User: I want to learn what makes a minibinder better against ribonuclease VapC from Deinococcus, the toxin half of a toxin-antitoxin pair. Here are the two starting sequences.
Target, VapC: MIRLLLDTDTISLAVRGEGAVRRHLAATPLTELAVSSVTLMELEFGLSLKPARRAAVEAALSLWLPQVTVLDYGPQDALITAHIRVALRQQGQPTQPYDLLNAGMALARGLMLVTHNTREYERVDGLRLADWMGDTI
Starting binder: QLSPQELIFDVAQNIERFFVALEEDDEDALESLADSLEEDVKNLSKKSLRKLLKSLKKGEGNPAVDRVIRAVEERL

In silico complex, binder last:
Amino acid sequence: MIRLLLDTDTISLAVRGEGAVRRHLAATPLTELAVSSVTLMELEFGLSLKPARRAAVEAALSLWLPQVTVLDYGPQDALITAHIRVALRQQGQPTQPYDLLNAGMALARGLMLVTHNTREYERVDGLRLADWMGDTI
Amino acid sequence: QLSPQELIFDVAQNIERFFVALEEDDEDALESLADSLEEDVKNLSKKSLRKLLKSLKKGEGNPAVDRVIRAVEERL
Repeated sequence: MIRLLLDTDTISLAVRGEGAVRRHLAATPLTELAVSSVTLMELEFGLSLKPARRAAVEAALSLWLPQVTVLDYGPQDALITAHIRVALRQQGQPTQPYDLLNAGMALARGLMLVTHNTREYERVDGLRLADWMGDTI
Repeated sequence: QLSPQELIFDVAQNIERFFVALEEDDEDALESLADSLEEDVKNLSKKSLRKLLKSLKKGEGNPAVDRVIRAVEERL
């Protein structure tokens, strides 16, 4: 059963071997991992901007990504994303719009969002976060 | 012992470092990483090997790149 939603930066850090990200991957069953269709879009966009390194990153992801569940961003994710955006605006704490899409999905589906950008997400009420750069689970 | 996920990301890192070494003309790194990749390709799927081959062909002519191309082509 899916438990963790990985963001784009976490995947990039895993490819580069940074921090404890690979140790967390090793400790976590593949059946508990997901990426969103939003994260797929962000990965493809980043690869298109950096063609010199595209081959290495694309080959690396082609080995791993087929083994991971991809969650389609859907209507309930969108409704929760809108609620998060309203709540943050009312707090005077606007957040980058693309960051909210994965937060909305994680919250709507009861998933833990795995991200290195925890400062942006700590303001989202009820959202569970993990940062795999450190050894703390 | 490396888990399946660790092995996948170790291979991914070797591929990335190989192309960085190629860009930087780091011949010692290229030779060492070619050794690693010749072993790594034994564990890759044919789909992954075809994608890797397309990228390697862009550097065809470099001795270390040609070693890895030959290893990939032997699997296909």
How does this design sit?

Advisor: First, a caution: the structures and the binding outcomes here are all computed from modelled complexes, and nothing has been measured. In the model, the binder's helix 1 does most of the work. Near its start, Gln5 hydrogen-bonds to the backbone of target Leu25 and Thr28 and to target Trp64. Phe9 packs among target Arg22, Leu25 and Trp64, while Asp10 forms a salt bridge with target Arg22. Further along, Ala12 lies on target Ala60, and Ile15 and Phe19 lie on target Ala56. Helix 3 adds lighter contacts, with Ser48 and Lys51 against target Leu63 and Ser62. This is the first parent sequence.

User: Does combining Gln5 to Ser, Gln13 to Asn and Glu16 to Ser, all on helix 1, sacrifice binding strength?

Advisor: No, predicted strength is preserved, and the parent sequence stays. Gln5 loses its hydrogen bond to target Trp64, but Ser5 still bonds to the backbone of target Thr28 and now Leu30. Asn13 keeps a hydrogen bond to the backbone of target Arg16 but loses the one to Arg22. Position 16 has only slight contact either way. The pose shifts, and binder Glu6 gains a salt bridge with target Arg22. Small polar side chains can probably replace some of the lost hydrogen bonding.

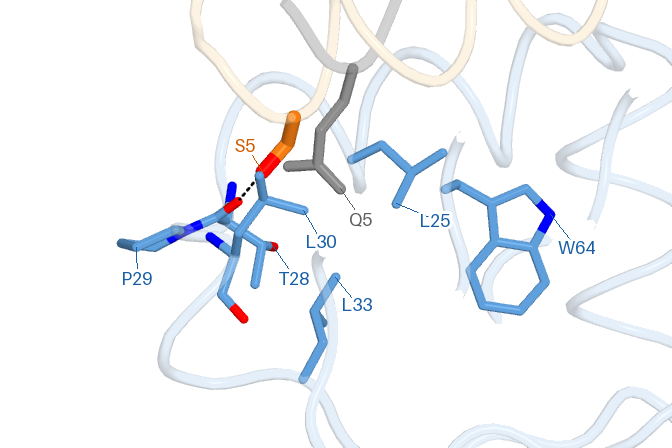
Gln5 to Ser near target Leu25, Thr28, Leu30 and Trp64; old side chain gray, new one orange, target residues blue. Each close-up shows one of several predicted models, with close polar atoms joined by dashes; the text goes by what most predictions agree on, which may be fewer bonds.

User: Say whether Glu23 to Asp, late in helix 1, raises binding.

Advisor: It doesn't; binding is predicted to stay flat, so the parent sequence is unchanged. Glu23 only grazes target Ala52 and Arg53, and Asp23 only grazes Ala52. The substitution keeps the negative charge and shortens a side chain that was doing little, which plausibly explains the small effect.

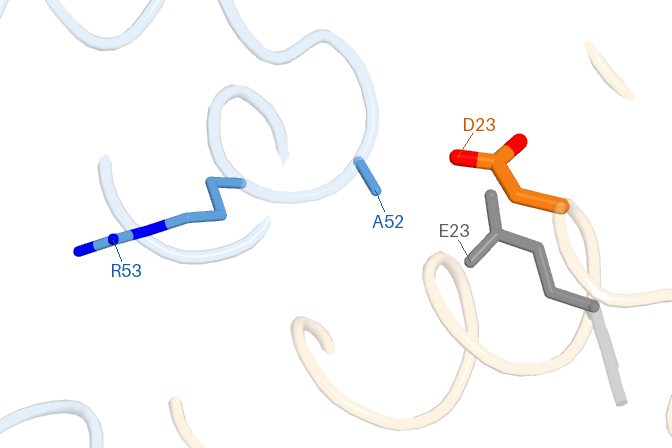
Glu23 to Asp beside target Ala52 and Arg53.

User: I'm worried Ile15 to Val, mid-helix 1, might wreck binding. Should I be?

Advisor: No, it is predicted to enhance it, and by a large margin, so Val15 joins the parent sequence. Ile15 packs on target Ala56; Val15 packs on target Ala59 and Ala60 instead. The pose shifts too, bringing binder Gln5 and Phe9 onto target Ala26, though Gln5 gives up its bond to Trp64. The likely reason is size: a slightly smaller side chain lets the helix settle differently against the target's alanines.

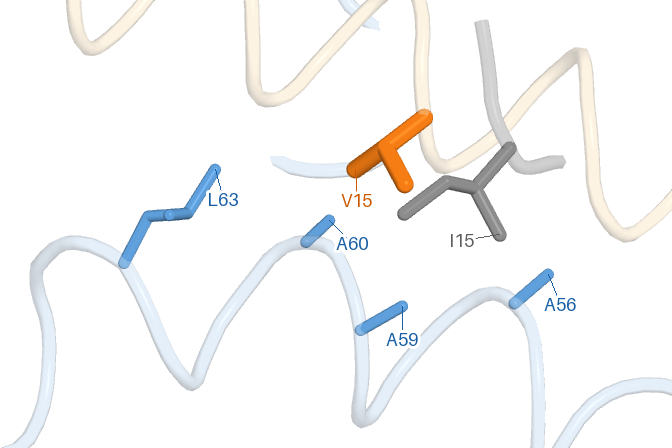
Ile15 to Val near target Ala56, Ala59, Ala60 and Leu63.

User: I'd welcome your opinion on whether Glu16 to Gly, the next residue along, pushes the affinity of the binder up or down.

Advisor: Down, by a large predicted margin; Glu16 stays. In the current parent sequence, Glu16 packs on target Val15 and Ala56 and forms a salt bridge with target Arg53. Gly16 has no side chain to do either. Binder Glu24 picks up a salt bridge with Arg53, but that is evidently not enough to compensate in the model.

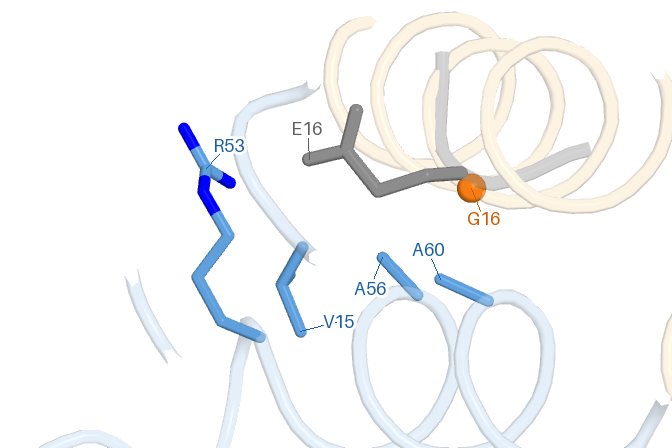
Glu16 to Gly near target Val15, Arg53, Ala56 and Ala60.

User: Does the variant with Arg17 to Asn on helix 1, plus Lys51 to Arg and Ser55 to Gln on helix 3, outperform the parent sequence at binding?

Advisor: No, it is predicted to underperform, plainly but not drastically, and it is dropped. Position 17 has no steady target contact before or after. Position 51 moves from target Leu63 to Ser62. Gln55 still packs on target Ala59 but loses Ser55's hydrogen bond to Ser62, and binder Gln13 loses its bond to Arg22. Those lost hydrogen bonds may contribute, but the three substitutions can't be separated.

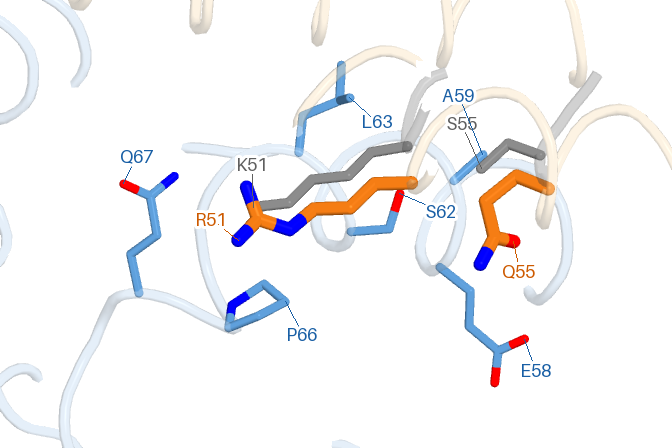
Lys51 to Arg and Ser55 to Gln near target Ala59, Ser62, Leu63 and Gln67.

User: Should I expect Glu6 to Ala, Asp10 to Tyr and Phe19 to Lys, all on helix 1, to boost binding?

Advisor: No, expect a large decline; the parent sequence holds. Before the change, Glu6 packs on target Ala26, Asp10 pairs with target Arg22, and Phe19 covers target Ala55, Ala56 and Ala59. The model can't place the variant reliably, so its new contacts can't be read. Giving up a charge pair and putting a charged lysine where an aromatic ring met alanines are both plausible causes, but neither is isolated.

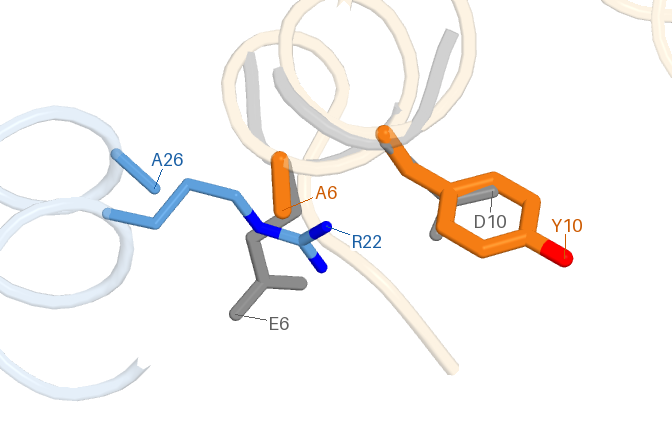
Glu6 to Ala and Asp10 to Tyr near target Arg22 and Ala26, laid onto the earlier design's pose.

User: Does the trio Ile8 to Val, Asp10 to Gly and Glu16 to Ala sacrifice binding strength?

Advisor: Yes, much of the predicted strength is sacrificed, and the trio is rejected. Ile8 packs on target Leu63, Asp10 pairs with Arg22, and Glu16 pairs with Arg53. Again the model has no dependable placement for the variant. Two of the substitutions remove acids that face target arginines, a likely part of the loss, though the blame can't be divided.

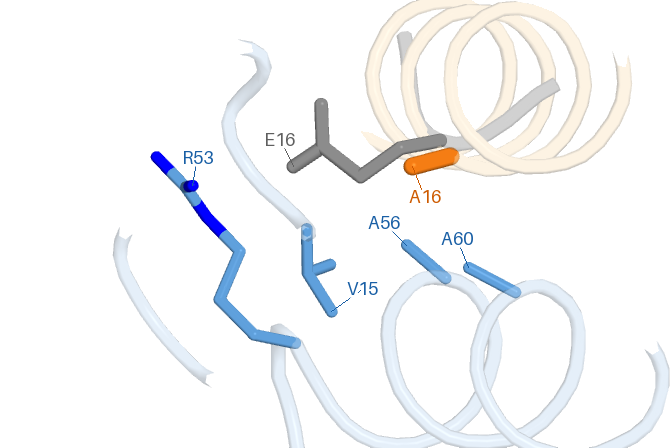
Glu16 to Ala near target Val15, Arg53, Ala56 and Ala60.

User: Say whether Gln13 to Asp alone, on helix 1, raises binding.

Advisor: It doesn't; it is predicted to lower it greatly, so Gln13 stays. Gln13 packs on target Gly17 and hydrogen-bonds to target Arg22. Asp13 forms a salt bridge with Arg22, which looks favorable on paper. Contacts on helix 3 fade, however: Lys51 leaves target Leu63 and Ser55 loses its bond to Ser62. The contacts don't fully explain so large a drop.

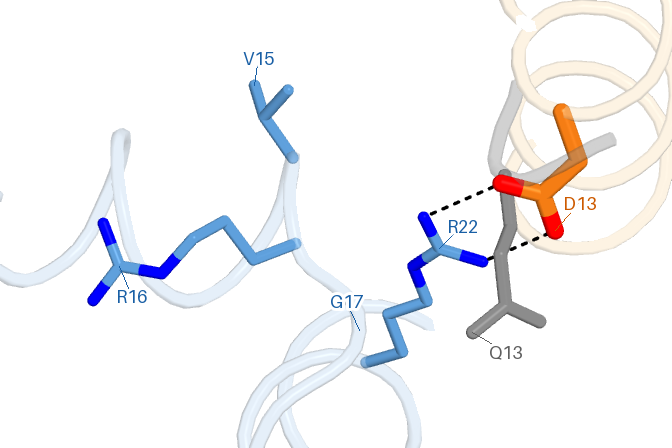
Gln13 to Asp near target Arg16, Gly17 and Arg22.

User: I'm worried Gln13 to Val, Glu16 to Ser and Leu52 to Met might wreck binding. Should I be?

Advisor: Yes, binding is predicted to worsen greatly, and the parent sequence stands. Val13 still packs on target Gly17 but can't hydrogen-bond to Arg22 through its side chain. Ser16 still touches target Ala56 but loses the charge pair with Arg53. Position 52, on helix 3, only brushes target Leu63 either way. Losing polar partners for two arginines probably hurts, but the substitutions came together.

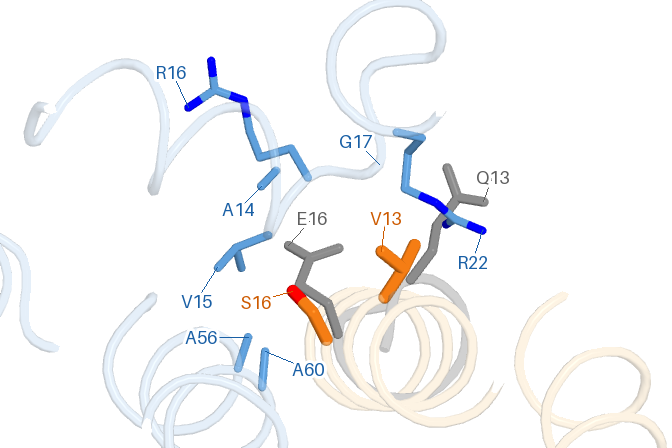
Gln13 to Val and Glu16 to Ser near target Gly17, Arg22 and Ala56.

User: I'd welcome your opinion on whether Gln5 to Met, Gln13 to Asp and Glu16 to Asp push the affinity up or down.

Advisor: Down, and far down by prediction; none is kept. Gln5 hydrogen-bonds to the backbone of target Leu25, Ala26 and Thr28, which methionine's side chain is poorly suited to do. Asp13 is already predicted to be harmful alone. Asp16 keeps the charge on a shorter side chain. No trustworthy placement emerges, so the shares stay unknown.

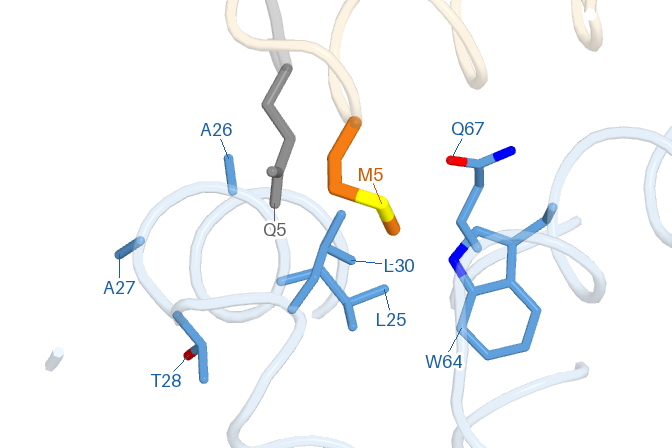
Gln5 to Met near target Leu25, Ala26, Thr28 and Leu30.

User: Does the variant with Glu16 to Phe, Phe19 to Leu and Glu23 to Asp outperform the parent sequence at binding?

Advisor: No, it is predicted to underperform, by a plain margin, so it is set aside. Phe16 packs on target Val15, Arg16, Ala56 and Val57 but gives up the salt bridge with Arg53, which binder Asp23 and Glu24 now make. Leu19 keeps target Ala56 and loses Ala55 and Ala59. Leucine's smaller, non-aromatic side chain may cover that patch less well, though the trio hides each contribution.

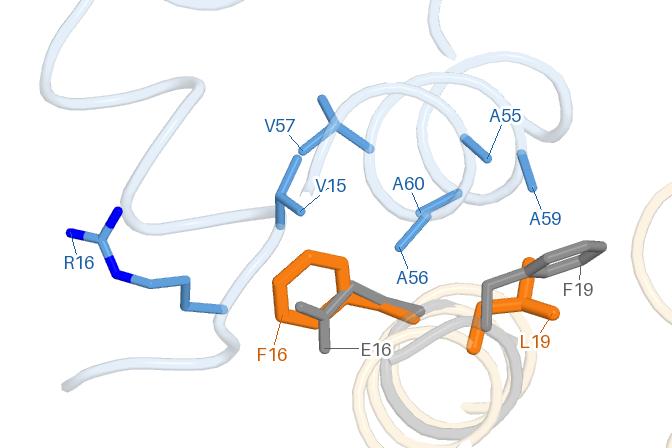
Glu16 to Phe and Phe19 to Leu near target Val15, Ala55, Ala56 and Ala59.

User: Should I expect Glu16 to Gly, Val20 to Asp and Lys51 to Arg to boost binding?

Advisor: Yes, a plain boost is predicted, and all three enter the parent sequence alongside Val15. Gly16 again loses the salt bridge with target Arg53, but Asp20, one turn along helix 1, now makes one. Val20 had only grazed that arginine. On helix 3, position 51 moves from target Leu63 to Gln67. Gly16 alone was predicted to be harmful, so its partners probably matter, perhaps by restoring the charge pair; which one matters more is unresolved.

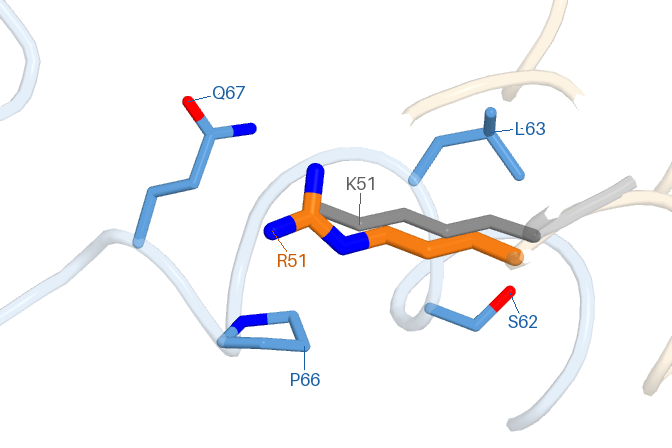
Lys51 to Arg near target Ser62, Leu63 and Gln67.

User: Does combining Ile8 to Lys, Asp10 to Ile and Phe19 to Gln sacrifice binding strength?

Advisor: Yes, a great deal is predicted to be sacrificed, and the updated parent sequence stays. Ile8 packs on target Leu63, Asp10 pairs with Arg22, and Phe19 packs on the alanines at 55, 56 and 59. The variant can't be placed with confidence. The set swaps greasy for polar and charged for greasy, a probable mismatch on both counts, with no single culprit identified.

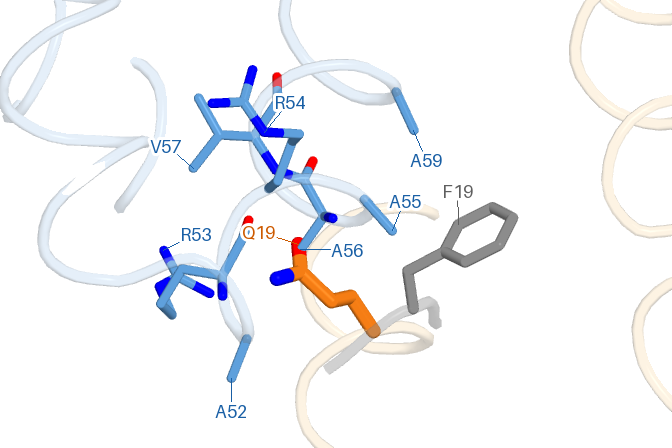
Phe19 to Gln near target Ala55, Ala56 and Ala59, laid onto the earlier design's pose.

User: Say whether Gln5 to Phe, Val15 to Ile and Glu23 to Thr raise binding.

Advisor: They don't; together they are predicted to lower it greatly, and they are discarded. Gln5 hydrogen-bonds to the backbone of target Leu25 and Thr28, Val15 packs on target Ala59, and Glu23 packs on Ala52. Phenylalanine's side chain can't supply those hydrogen bonds, and isoleucine restores the bulk removed earlier. Either could contribute, but the variant's placement is too uncertain to tell.

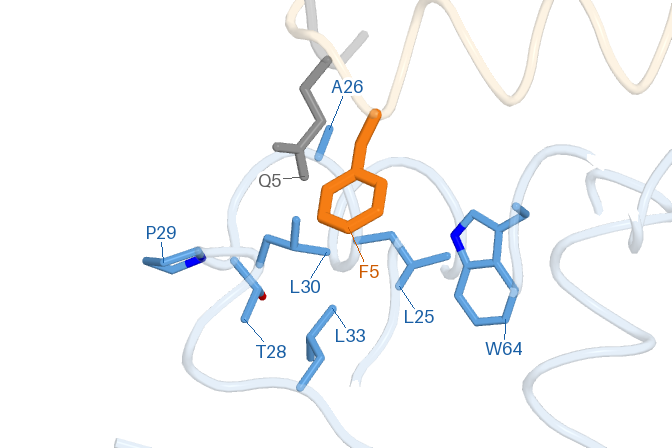
Gln5 to Phe near target Leu25, Ala26, Thr28 and Trp64.

User: I'm worried Val11 to Phe, on helix 1, might wreck binding. Should I be?

Advisor: Yes, binding is predicted to worsen greatly, so Val11 remains. Both side chains pack on target Leu63, but the pose shifts with phenylalanine. Binder Gln5 and Phe9 leave target Ala26, and Gln5 trades its bond to the Thr28 backbone for one to Trp64. The larger ring probably needs more room than this spot offers.

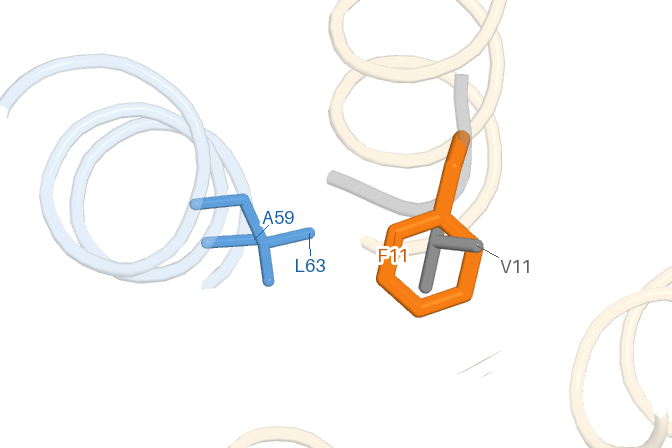
Val11 to Phe near target Ala59 and Leu63, with the old binder laid onto the new pose.

User: I'd welcome your opinion on whether Pro4 to Leu, at the start of helix 1, pushes affinity up or down.

Advisor: Down, by a large predicted margin; Pro4 is retained. Neither residue has a steady target contact, so the interface doesn't explain the drop. Proline is unusually rigid, so the effect may run through the binder's own shape, but that is only a guess.

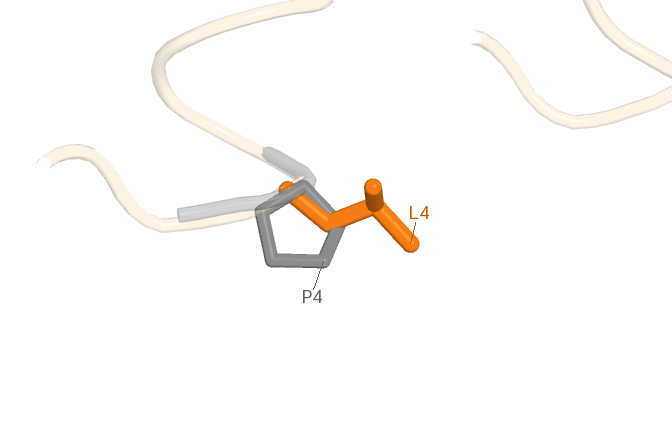
Pro4 to Leu, with no target residue close enough to draw.

User: Does the variant with Gln5 to Ala, Gln13 to Asp and Asp20 to Glu outperform the parent sequence at binding?

Advisor: No, it is predicted to underperform by a wide margin, and the parent sequence is kept. Ala5 loses the hydrogen bonds to the target backbone and only grazes Ala26. Asp13 pairs with target Arg22, and Glu20 keeps the salt bridge with Arg53. The pose shifts, taking Phe9 off target Ala26 and Leu30. Losing the polar side chain at position 5 may matter, but Asp13 is already suspect.

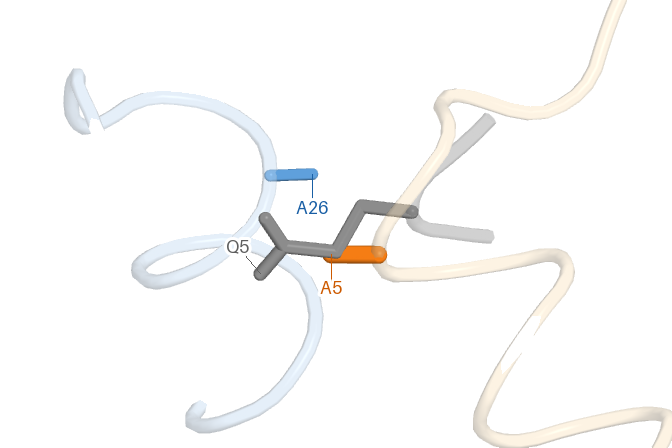
Gln5 to Ala near target Ala26, with the old binder laid onto the new pose.

User: Should I expect Gln1 to Ser, in the loop before helix 1, to boost binding?

Advisor: No, expect no real change; the parent sequence stays as it is. Neither side chain has a steady target contact, which fits the flat prediction.

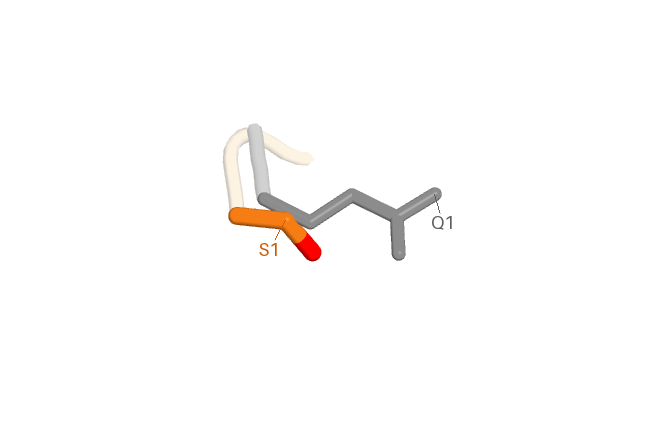
Gln1 to Ser, with no target residue close enough to draw.

User: Does Ala12 to Lys, on the target-facing side of helix 1, sacrifice binding strength?

Advisor: Yes, a large share of predicted strength is sacrificed, and Ala12 stays. Ala12 packs closely on target Ala60. Lysine brings length and a positive charge to a place where two small, nonpolar side chains meet, so a clash of size and polarity is likely. The model can't settle on a placement for it.

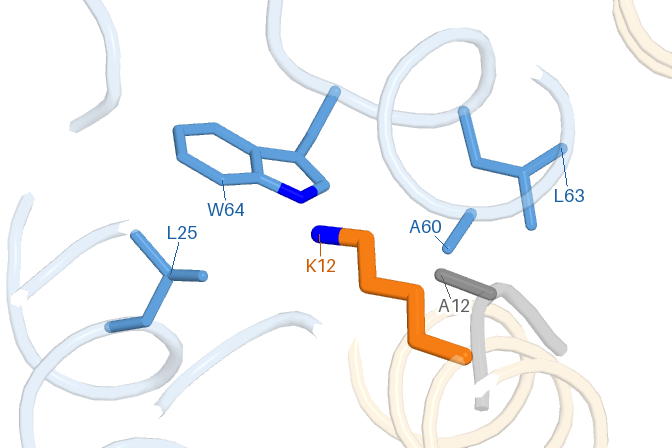
Ala12 to Lys near target Leu25, Ala60, Leu63 and Trp64.

User: Which design is best overall, then?

Advisor: The parent sequence carrying Ile15 to Val, Glu16 to Gly, Val20 to Asp and Lys51 to Arg. It is predicted to bind far more strongly than the starting design, with a confidently modelled interface.
Final binder: QLSPQELIFDVAQNVGRFFDALEEDDEDALESLADSLEEDVKNLSKKSLRRLLKSLKKGEGNPAVDRVIRAVEERL

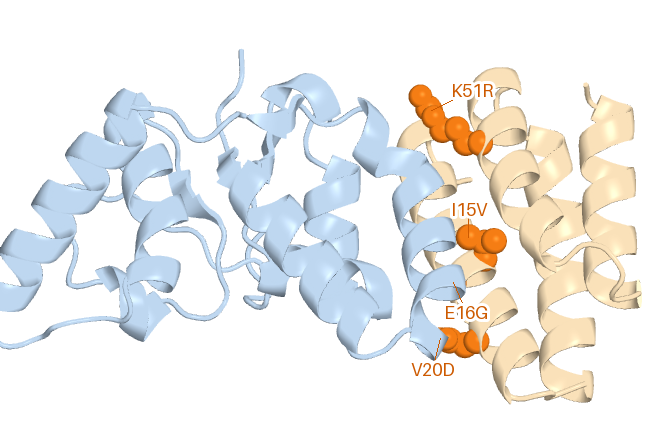
The whole final complex, target pale blue and binder pale orange, with the side chains that differ from the start as orange spheres.

User: So what does this target want from a binder?

Advisor: The predictions favor a helix 1 that matches a surface of small alanines edged by arginines. Positions 12 and 15 want small, nonpolar side chains: lysine at 12 and the bulkier isoleucine at 15 both look worse. Position 11 suits valine better than phenylalanine. Phe9 and Phe19 supply aromatic packing; Phe9 is never varied, and replacements at 19 fare worse only in combinations.

Acids belong opposite the arginines. Asp10 faces target Arg22, and every combination that removes it fares far worse. Target Arg53 can be paired from position 16 or 20, with glycine at 16 favored only alongside Asp20 and Arg51. More acid isn't always better, since Asp13 is predicted to hurt despite pairing with Arg22; glutamine is the safer choice there.

At position 5, a side chain that hydrogen-bonds to the target's backbone seems useful. Glutamine is in the best design and serine is tolerated in one early combination, while alanine, methionine and phenylalanine appear only in losing ones. On helix 3, Ser55 bonds to target Ser62 and is worth keeping, while Arg51 has appeared in both a better and a worse combination. Keep Pro4 even though it touches nothing. Position 1 looks free to vary, and Glu23 to Asp was neutral in the starting design. Above all, avoid bulk or charge against the alanines, and avoid removing an acid from an arginine without supplying another nearby.